The target, a bacterial sugar phosphate isomerase/epimerase: MRYSIATVCLSGTLETKIAAISKAGFGFIEIFENDLVTSKNSPEAIAAMICDAGLETIVYQPFRDFEGLTGKLRAKAFDRAERKFDLMTRLGTDLLMVCSSVHPAATPGISQVADDLHELGERAAQRNMRVAYEALGWSHVISDYRDSWEAVRRANHPALGLCLDTFHIYSRQTEIDSIANIPGEKIFLVQIADAPKLSMRRSSFVSWSDRRYITPGTDIDPVMRRVPKTLSNS

The starting design, a 78-residue minibinder: SSELEEFKKVMNFDLKFLELLKATGVSVDFLRGFLAKFKMLTESFFKEMGDDNEDKEEMKEVYEEVKKKMEEVVKEAE

Co-folded model of the target and the binder:
């Protein structure tokens, strides 16, 4: 298989997930942060296991509650970003997926989001890394893919692009014809939802925490993904 | 039924999404990847569905029609 699966979609330890993903014939793995940080093994040991399994880590996710903050909270958000890049270096991956913020102190505003994402893109580029930004349907900051594209377009940084998620777009009942206006080179990640979840969900508002308890294999969490290697490198 | 109608909406949405994704200029390998994942997820959905579901056969017919249309979209990008 020439596509990836996210570790959050499986049960067990990260080590057992790596083995299962390899046995299923995937070539790529998407690392869910909680699986990495709760592992008994170091990031370097996990990277070695991934390599030995014949896999490549194509994305580290999720980075939450980053944008729309000011003052000391904004400074802390960028410090958190640098800690993610440090872990990504140790893991051997170069794409960070950022979910649009649900932080209580975050304020909406495309111009501030664009400024925040531009600086994040610059910091990622200094480490030879990239950022994919995803609109979560329940974010009060950016909840629509059209607004996430506008923010990324205004930010105008080569290391910054989009993650498009069919669940969040469908669940919002958003007009989708505007997807054709996004340059393909700015689409860094596409996430496709589990069909059972999509057929059962039509609400525009779903809490991120509520989604974490959905059974593996029926979970349409944004981490159930397929990314061709060539697109993730564009 | 309302479940069948929702399934049709999801299938047609995924087809439209693939068509729009092609229009962005992403590589054909990316389109092939989307199609492969779509098949895997939808066929897994049927595997988990009980065989006594009254809608199952009609859902499969819709799926086969949509899958064929998606295959043509990818072929046209080649």
């Amino acid at each position: 298989m020439r596509y990836s699966i996210a570790t959050v979609c499986l049960s067990g330890t990260l080590e057992t997930k790596i083995a299962a993903i390899s046995k299923a014939g995937f070539g790529f793995i998407e690392i869910f942060e909680n699986d990495l940080v709760t592992s008994k093994n170091s990031p370097e040991a996990i990277a070695a296991m991934i390599c030995d399994a014949g896999l490549e880590t194509i994305v580290y996710q999720p980075f939450r509650d980053f944008e729309g903050l000011t003052g000391k909270l904004r400074a802390k958000a960028f410090d958190r970003a640098e800690r993610k890049f440090d872990l990504m270096t140790r893991l051997g991956t170069d794409l960070l997926m950022v979910c649009s913020s649900v932080h209580p102190a975050a304020t909406p505003g495309i111009s501030q989001v664009a400024d925040d994402l531009h600086e994040l893109g610059e910091r990622a580029a200094q480490r030879n890394m990239r950022v994919a930004y995803e609109a979560l349907g329940w974010s009060h900051v950016i909840s629509d893919y059209r607004d996430s594209w506008e923010a990324v377009r205004r930010a105008n940084h080569p290391a910054l692009g989009l993650c498009l998620d069919t669940f969040h777009i469908y669940s919002r009942q958003t007009e989708i014809d505007s997807i054709a206006n996004i340059p393909g080179e700015k689409i860094f990640l596409v996430q496709i939802a589990d069909a059972p979840k999509l057929s059962m969900r039509r609400s525009s508002f779903v809490s991120w925490s509520d989604r974490r308890y959905i059974t593996p294999g029926t979970d349409i969490d944004p981490v159930m993904r397929r990314v061709p290697k060539t697109l993730s490198n564009s | 039924s309302s479940e069948l109608e929702e399934f049709k909406k999801v299938m047609n949405f995924d087809l439209k999404f693939l068509e729009l994704l092609k229009a962005t200029g992403v590589s054909v390998d990316f389109l092939r990847g989307f199609l492969a994942k779509f098949k895997m997820l939808t066929e897994s959905f049927f595997k988990e569905m009980g065989d006594d579901n009254e809608d199952k056969e009609e859902m499969k017919e819709v799926y086969e029609e949509v899958k064929k249309k998606m295959e043509e979209v990818v072929k046209e990008a080649e």

The site was a largely hydrophobic stretch of the target, from about Leu164 to Ser199, with Tyr3 and Phe26 nearby. The binder's first helix lay along target Thr166, Tyr170, Ile176, Asp177 and Ile179, a short loop passed Gly184 and Ile187, and its second helix covered Val190, Ile192 and Pro196. All structures and binding effects here came from computation, not measurement. Each step mutated the working design, the best binder up to that point, and was judged against it.

Step 1 changed glutamate 6 to serine, valine 26 to methionine and phenylalanine 45 to leucine, and the predicted effect was to weaken binding. Ser6 lost the glutamate's hydrogen bond to target Tyr170, Met26 kept target Ile187 but not Gly184, and Leu45 traded target Pro196 for Leu198. The binder shifted, and no single mutation could be blamed.

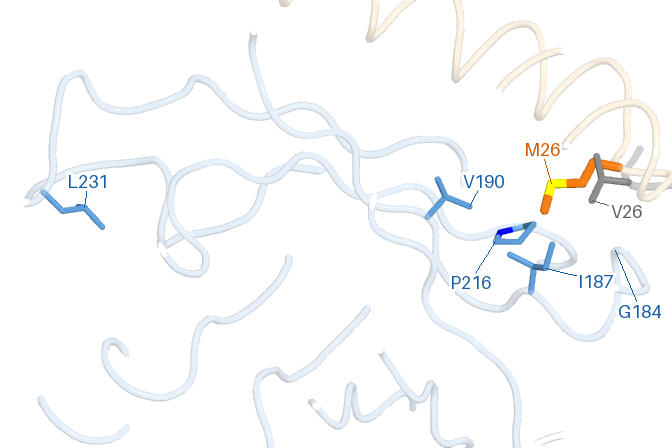
Valine 26 to methionine near target Gly184 and Ile187, with the old side chain gray, the new one orange and target residues blue. Only one of the repeated predictions is pictured each time, with dashes for its possible hydrogen bonds; the text counts only contacts that most of the models share.

In step 2, the variant with leucine 20 to phenylalanine, glycine 33 to valine and lysine 37 to isoleucine was predicted to bind far worse. It could not be placed reliably on the target. Leu20 had rested against target Ile176, Asp177 and Ile179, and Lys37 against Tyr3 and Arg226. Added bulk at positions 20 and 33 may have crowded the fit.

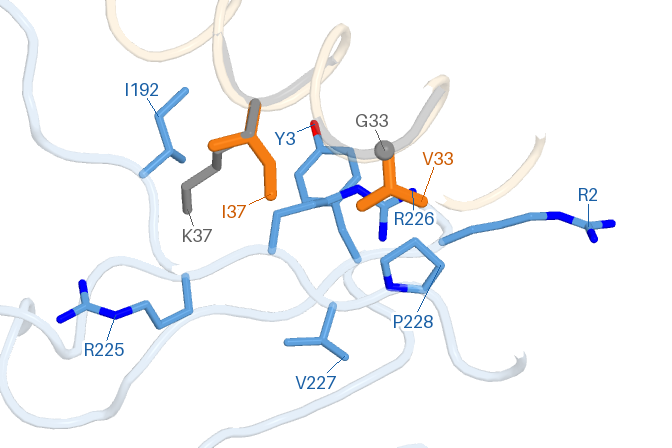
Lysine 37 to isoleucine and glycine 33 to valine, overlaid on the earlier pose near target Tyr3, Ile192 and Arg226.

In the modelling of step 3, threonine 24 to serine appeared neutral. Without the methyl group, the residue lost target Ile179, Ile182 and Ile187, but kept Ala180 and its backbone hydrogen bond to Gly184. The binder shifted, bringing its Val10 to target Pro196 and its Phe17 to target Ile169, which perhaps compensated. Thr24 stayed.

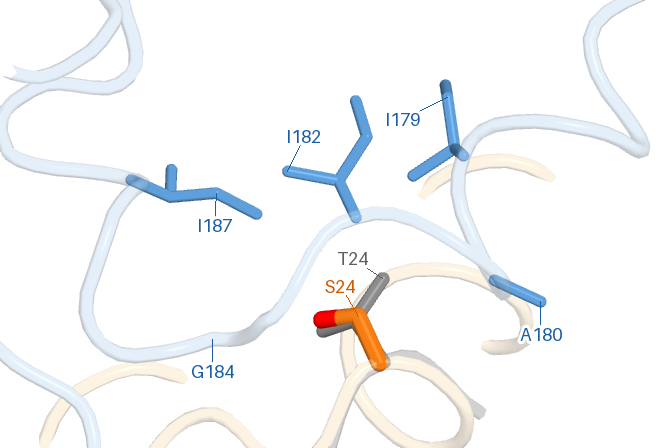
Threonine 24 to serine beside target Ile179, Ala180 and Gly184.

Step 4 combined threonine 24 to valine, valine 28 to proline and phenylalanine 30 to methionine, and predicted affinity fell sharply. No dependable pose emerged. Valine removed the hydroxyl at the end of the first helix, and proline could have disturbed the second helix, but the effects were not separable.

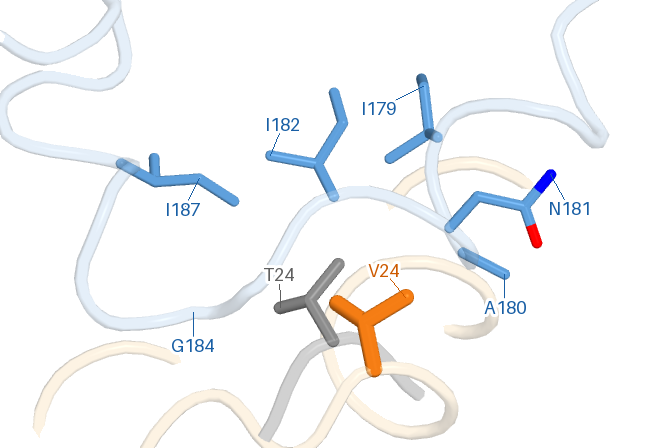
Threonine 24 to valine, overlaid on the earlier pose near target Ala180, Ile182 and Gly184.

With phenylalanine 30 to methionine alone, in step 5, the target was predicted to find the binder a tighter partner. The ring had touched target Val190 and Leu231, whereas methionine touched Val190 and Ile187. The flexible chain may have let the second helix settle, since the pose shifted and binder Phe38 reached target Ile192. This became the working design, and it suggested that step 4's loss involved Val24 or Pro28.

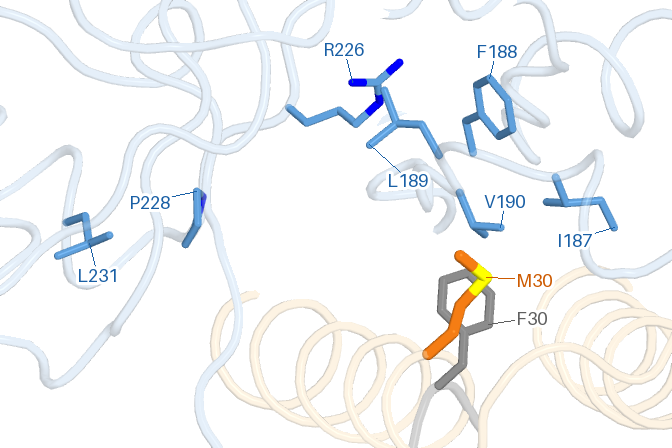
Phenylalanine 30 to methionine near target Ile187, Val190 and Leu231.

Step 6 took phenylalanine 13 to glycine, lysine 16 to phenylalanine and phenylalanine 17 to tryptophan, which greatly weakened computed binding. The binder's position became uncertain. The mutations removed the ring lying against target Thr166, Ile169, Tyr170 and Ile176, abolished the salt bridge to Asp177, and enlarged the ring facing Leu164 and Ile179. Any of these could have been costly.

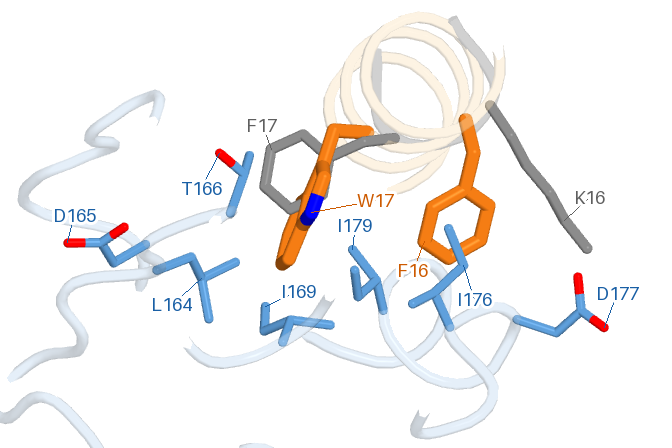
Phenylalanine 17 to tryptophan and lysine 16 to phenylalanine, overlaid on the earlier pose near target Leu164, Ile176 and Asp177.

The leucine 20 to aspartate variant of step 7 was predicted to bind worse. Asp20 still touched target Ile179 but lost Ile176, and its negative charge sat close to that of target Asp177. Repulsion and lost hydrophobic contact probably both contributed.

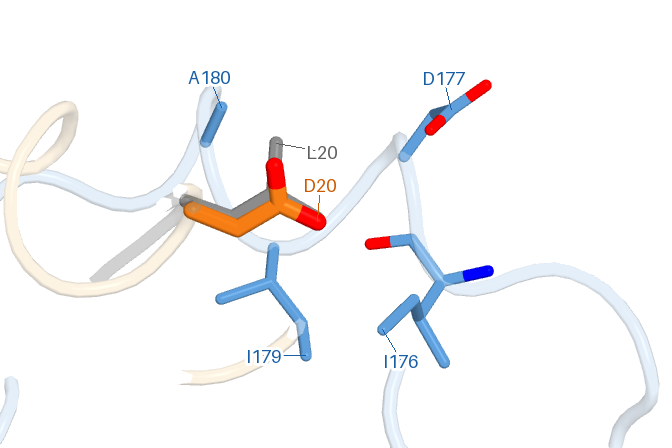
Leucine 20 to aspartate beside target Ile176, Asp177 and Ile179.

According to the calculations in step 8, glutamate 48 to serine appeared to make little difference. A salt bridge to target Lys197 disappeared, and as the pose shifted, binder Val10 left target Ala195. That peripheral charge pair was apparently dispensable, though the mutation was not adopted.

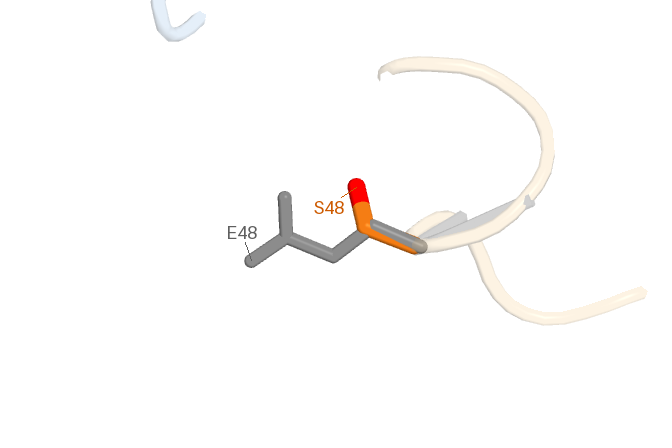
Glutamate 48 to serine, with the old binder overlaid on the new pose and no target residue near enough to draw.

In step 9, with valine 10 to tyrosine, phenylalanine 13 to methionine and leucine 20 to tryptophan, predicted affinity decreased greatly. Tyr10 added target Leu198 and Trp20 added Ala180, but Met13 kept only Tyr170. The binder shifted, forming new hydrogen bonds to target Tyr170 while losing the one from its Glu6 and the salt bridge from its Lys16. The new contacts apparently could not replace the old fit.

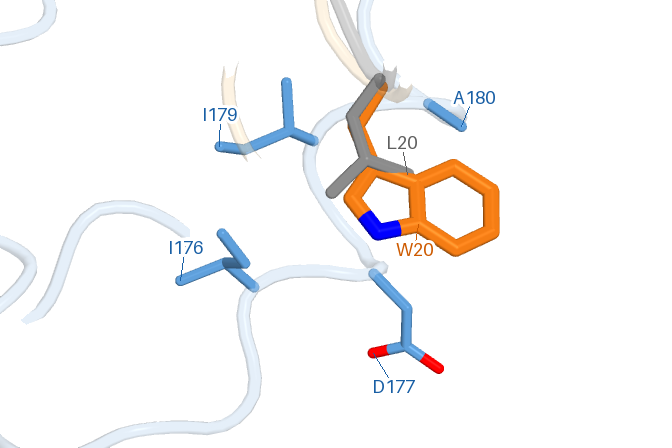
Leucine 20 to tryptophan against target Ile176, Asp177, Ile179 and Ala180.

Engineering in valine 26 to threonine, in step 10, was predicted to give the target a far looser partner. Val26 had nestled against target Gly184 and Ile187, while Thr26 made no lasting contact and the binder adopted a different pose. The two side chains are nearly the same shape, so a hydroxyl at a hydrophobic spot was the likely cause.

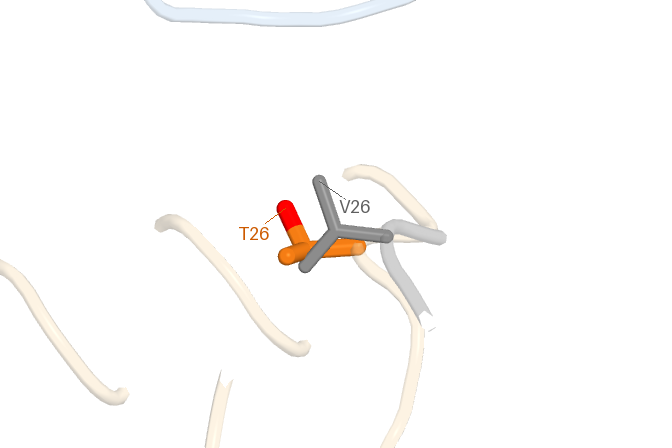
Valine 26 to threonine, with the old binder overlaid on the new pose and no target residue near enough to draw.

Step 11 changed aspartate 14 to leucine, lysine 16 to arginine and phenylalanine 45 to tyrosine, and the predicted effect was to strengthen binding. Asp14 had only grazed target Thr166 and Ile192, whereas Leu14 pressed against both, plausibly a better match for their nonpolar surfaces. Arg16 kept the salt bridge to target Asp177, Tyr45 stayed on target Pro196, and binder Lys37 gained a hydrogen bond to target Ser4. The credit could not be divided, and all three joined Met30 in the working design.

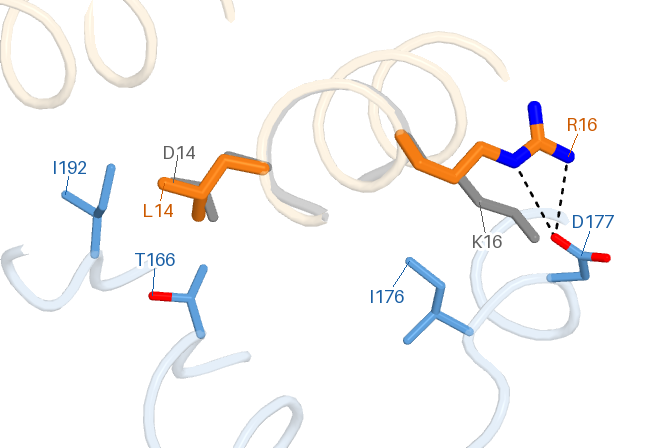
Lysine 16 to arginine and aspartate 14 to leucine near target Thr166, Ile176, Asp177 and Ile192.

The step 12 variant, with methionine 11 to glutamate, arginine 16 to methionine and leucine 21 to glycine, bound far worse in the prediction. No trustworthy placement was found. Met16 could not form the salt bridge to target Asp177, and Gly21 had no side chain to cover target Ile187 and Val190. Glycine may also have loosened the helix.

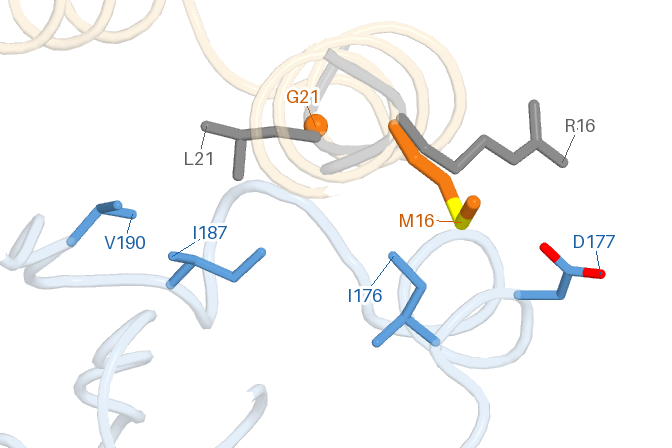
Arginine 16 to methionine and leucine 21 to glycine, overlaid on the earlier pose near target Asp177, Ile187 and Val190.

As modelled in step 13, glycine 25 to leucine appeared to compromise binding severely. Gly25 had only brushed target Gly184, yet after the change binder Leu14, Leu21 and Thr24 lost target Ile192, Ile187 and Ile182, respectively. Glycine permits backbone angles that leucine disfavors, so it probably shaped the turn between the helices.

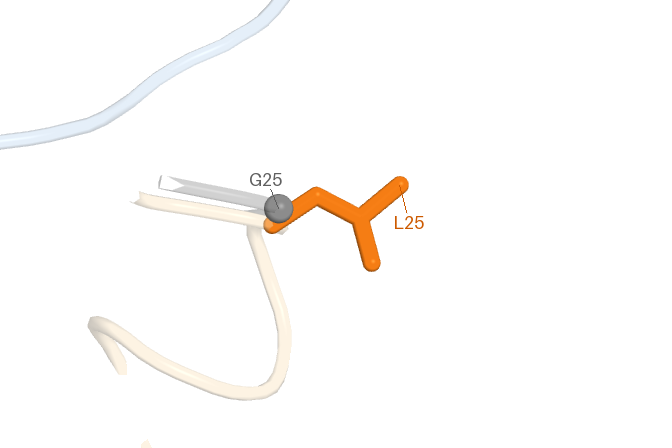
Glycine 25 to leucine, with the old binder overlaid on the new pose and no target residue near enough to draw.

In step 14, with lysine 9 to proline, threonine 24 to serine and threonine 42 to glutamine, predicted affinity was maintained. Pro9 and Gln42 made only glancing contact with the target, and Ser24 again held Ala180 and Gly184. Binder Phe17 exchanged target Val190 for Ile169 and Ile176, and binder Glu6 lost its hydrogen bond to target Tyr170. Gains and losses may have balanced, and nothing was carried forward.

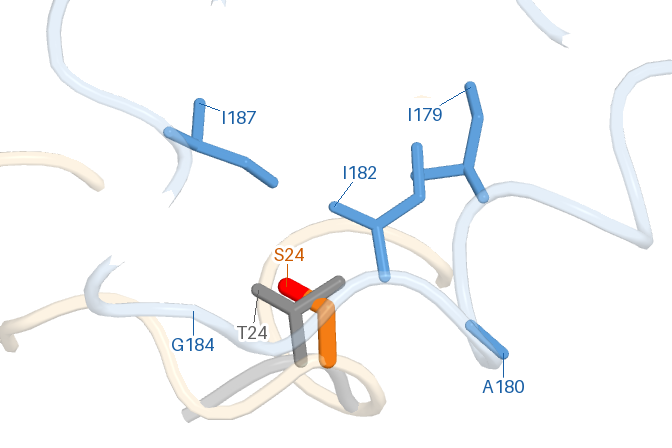
Threonine 24 to serine near target Ala180, Ile182 and Gly184.

Step 15 introduced threonine 24 to serine alone into the current working design, and the target was expected to find it an essentially unchanged partner. The backbone hydrogen bond to target Gly184 survived, Phe17 moved as in step 14, and binder Lys37 lost its hydrogen bond to target Ser4. The methyl group again seemed optional, and Thr24 remained.

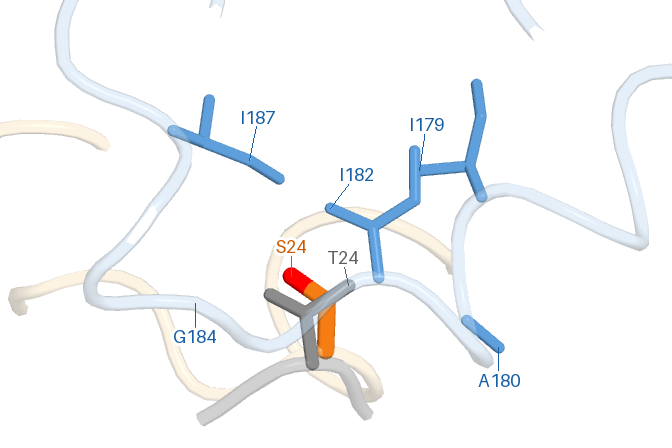
Threonine 24 to serine among target Ile179, Ala180, Gly184 and Ile187.

Step 16 took glutamate 6 to aspartate, arginine 16 to serine and phenylalanine 34 to tryptophan, which weakened predicted binding markedly. The shorter Asp6 no longer reached target Tyr170, and Ser16 lost the salt bridge to Asp177. Trp34 hydrogen-bonded to target Thr166, but its bulk may have displaced the binder, whose Leu14, Phe17 and Leu21 all lost hydrophobic contacts.

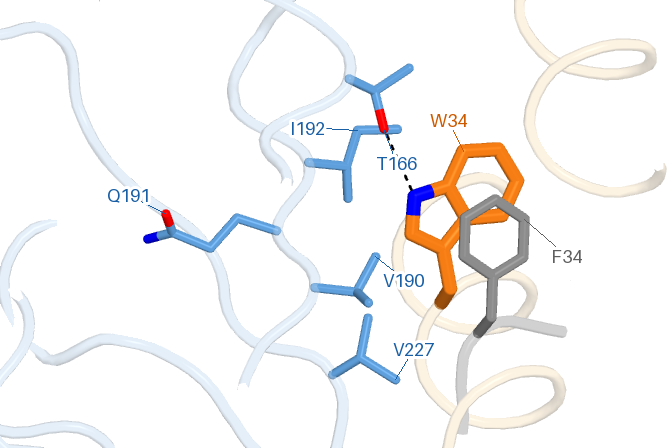
Phenylalanine 34 to tryptophan near target Thr166, Val190 and Ile192.

In step 17, the alanine 23 to lysine variant was predicted to bind about as well. The longer side chain lay more fully against target Ala180 but found no charged partner, while binder Lys37 lost target Ser4. This edge position seemed tolerant, and the mutation was not kept.

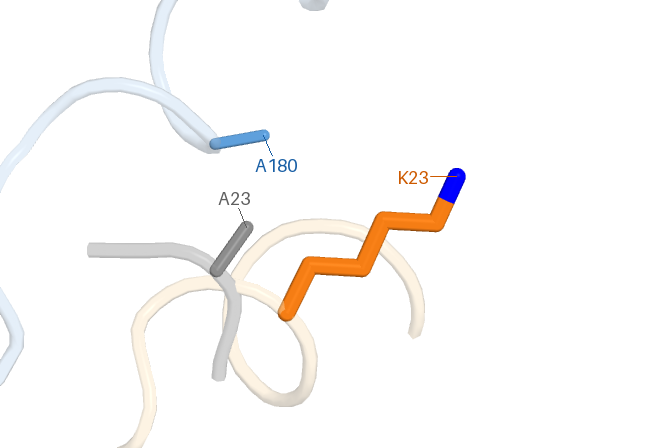
Alanine 23 to lysine beside target Ala180.

The best design came from step 11 and carried aspartate 14 to leucine, lysine 16 to arginine, phenylalanine 30 to methionine and phenylalanine 45 to tyrosine. It was predicted to bind far better than the start, with a confidently modelled interface.

Its sequence: SSELEEFKKVMNFLLRFLELLKATGVSVDMLRGFLAKFKMLTESYFKEMGDDNEDKEEMKEVYEEVKKKMEEVVKEAE

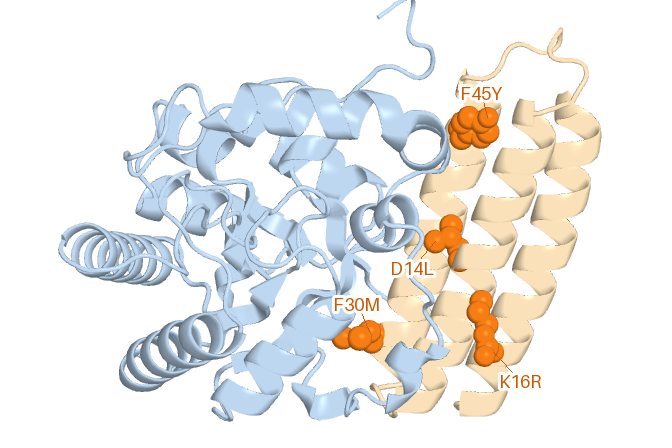
The final complex, with the target pale blue, the binder pale orange and side chains that differ from the start as orange spheres.

The predictions favored a continuous hydrophobic face on this target. On the binder, Phe13, Leu14, Phe17, Leu20 and Leu21 covered the target from Leu164 and Thr166 to Ile192, with Val26 against Ile187, a flexible Met30 on Val190, and Phe34, Phe38 and Leu41 around Ile192. At the rim, the favored designs had lysine or arginine at binder position 16 facing target Asp177, and an aromatic ring at 45 on target Pro196, though neither was tested alone. The turn did best with threonine or serine at 24, its backbone bonded to target Gly184, followed by glycine at 25. Binder positions 23 and 48 tolerated the changes tried.

The predictions disfavored a negative charge at binder position 20, a hydroxyl at 26 and leucine in place of Gly25. Larger rings at 17, 20 or 34, and glycine at 13 or 21, also accompanied large predicted losses, but only in combination with other mutations.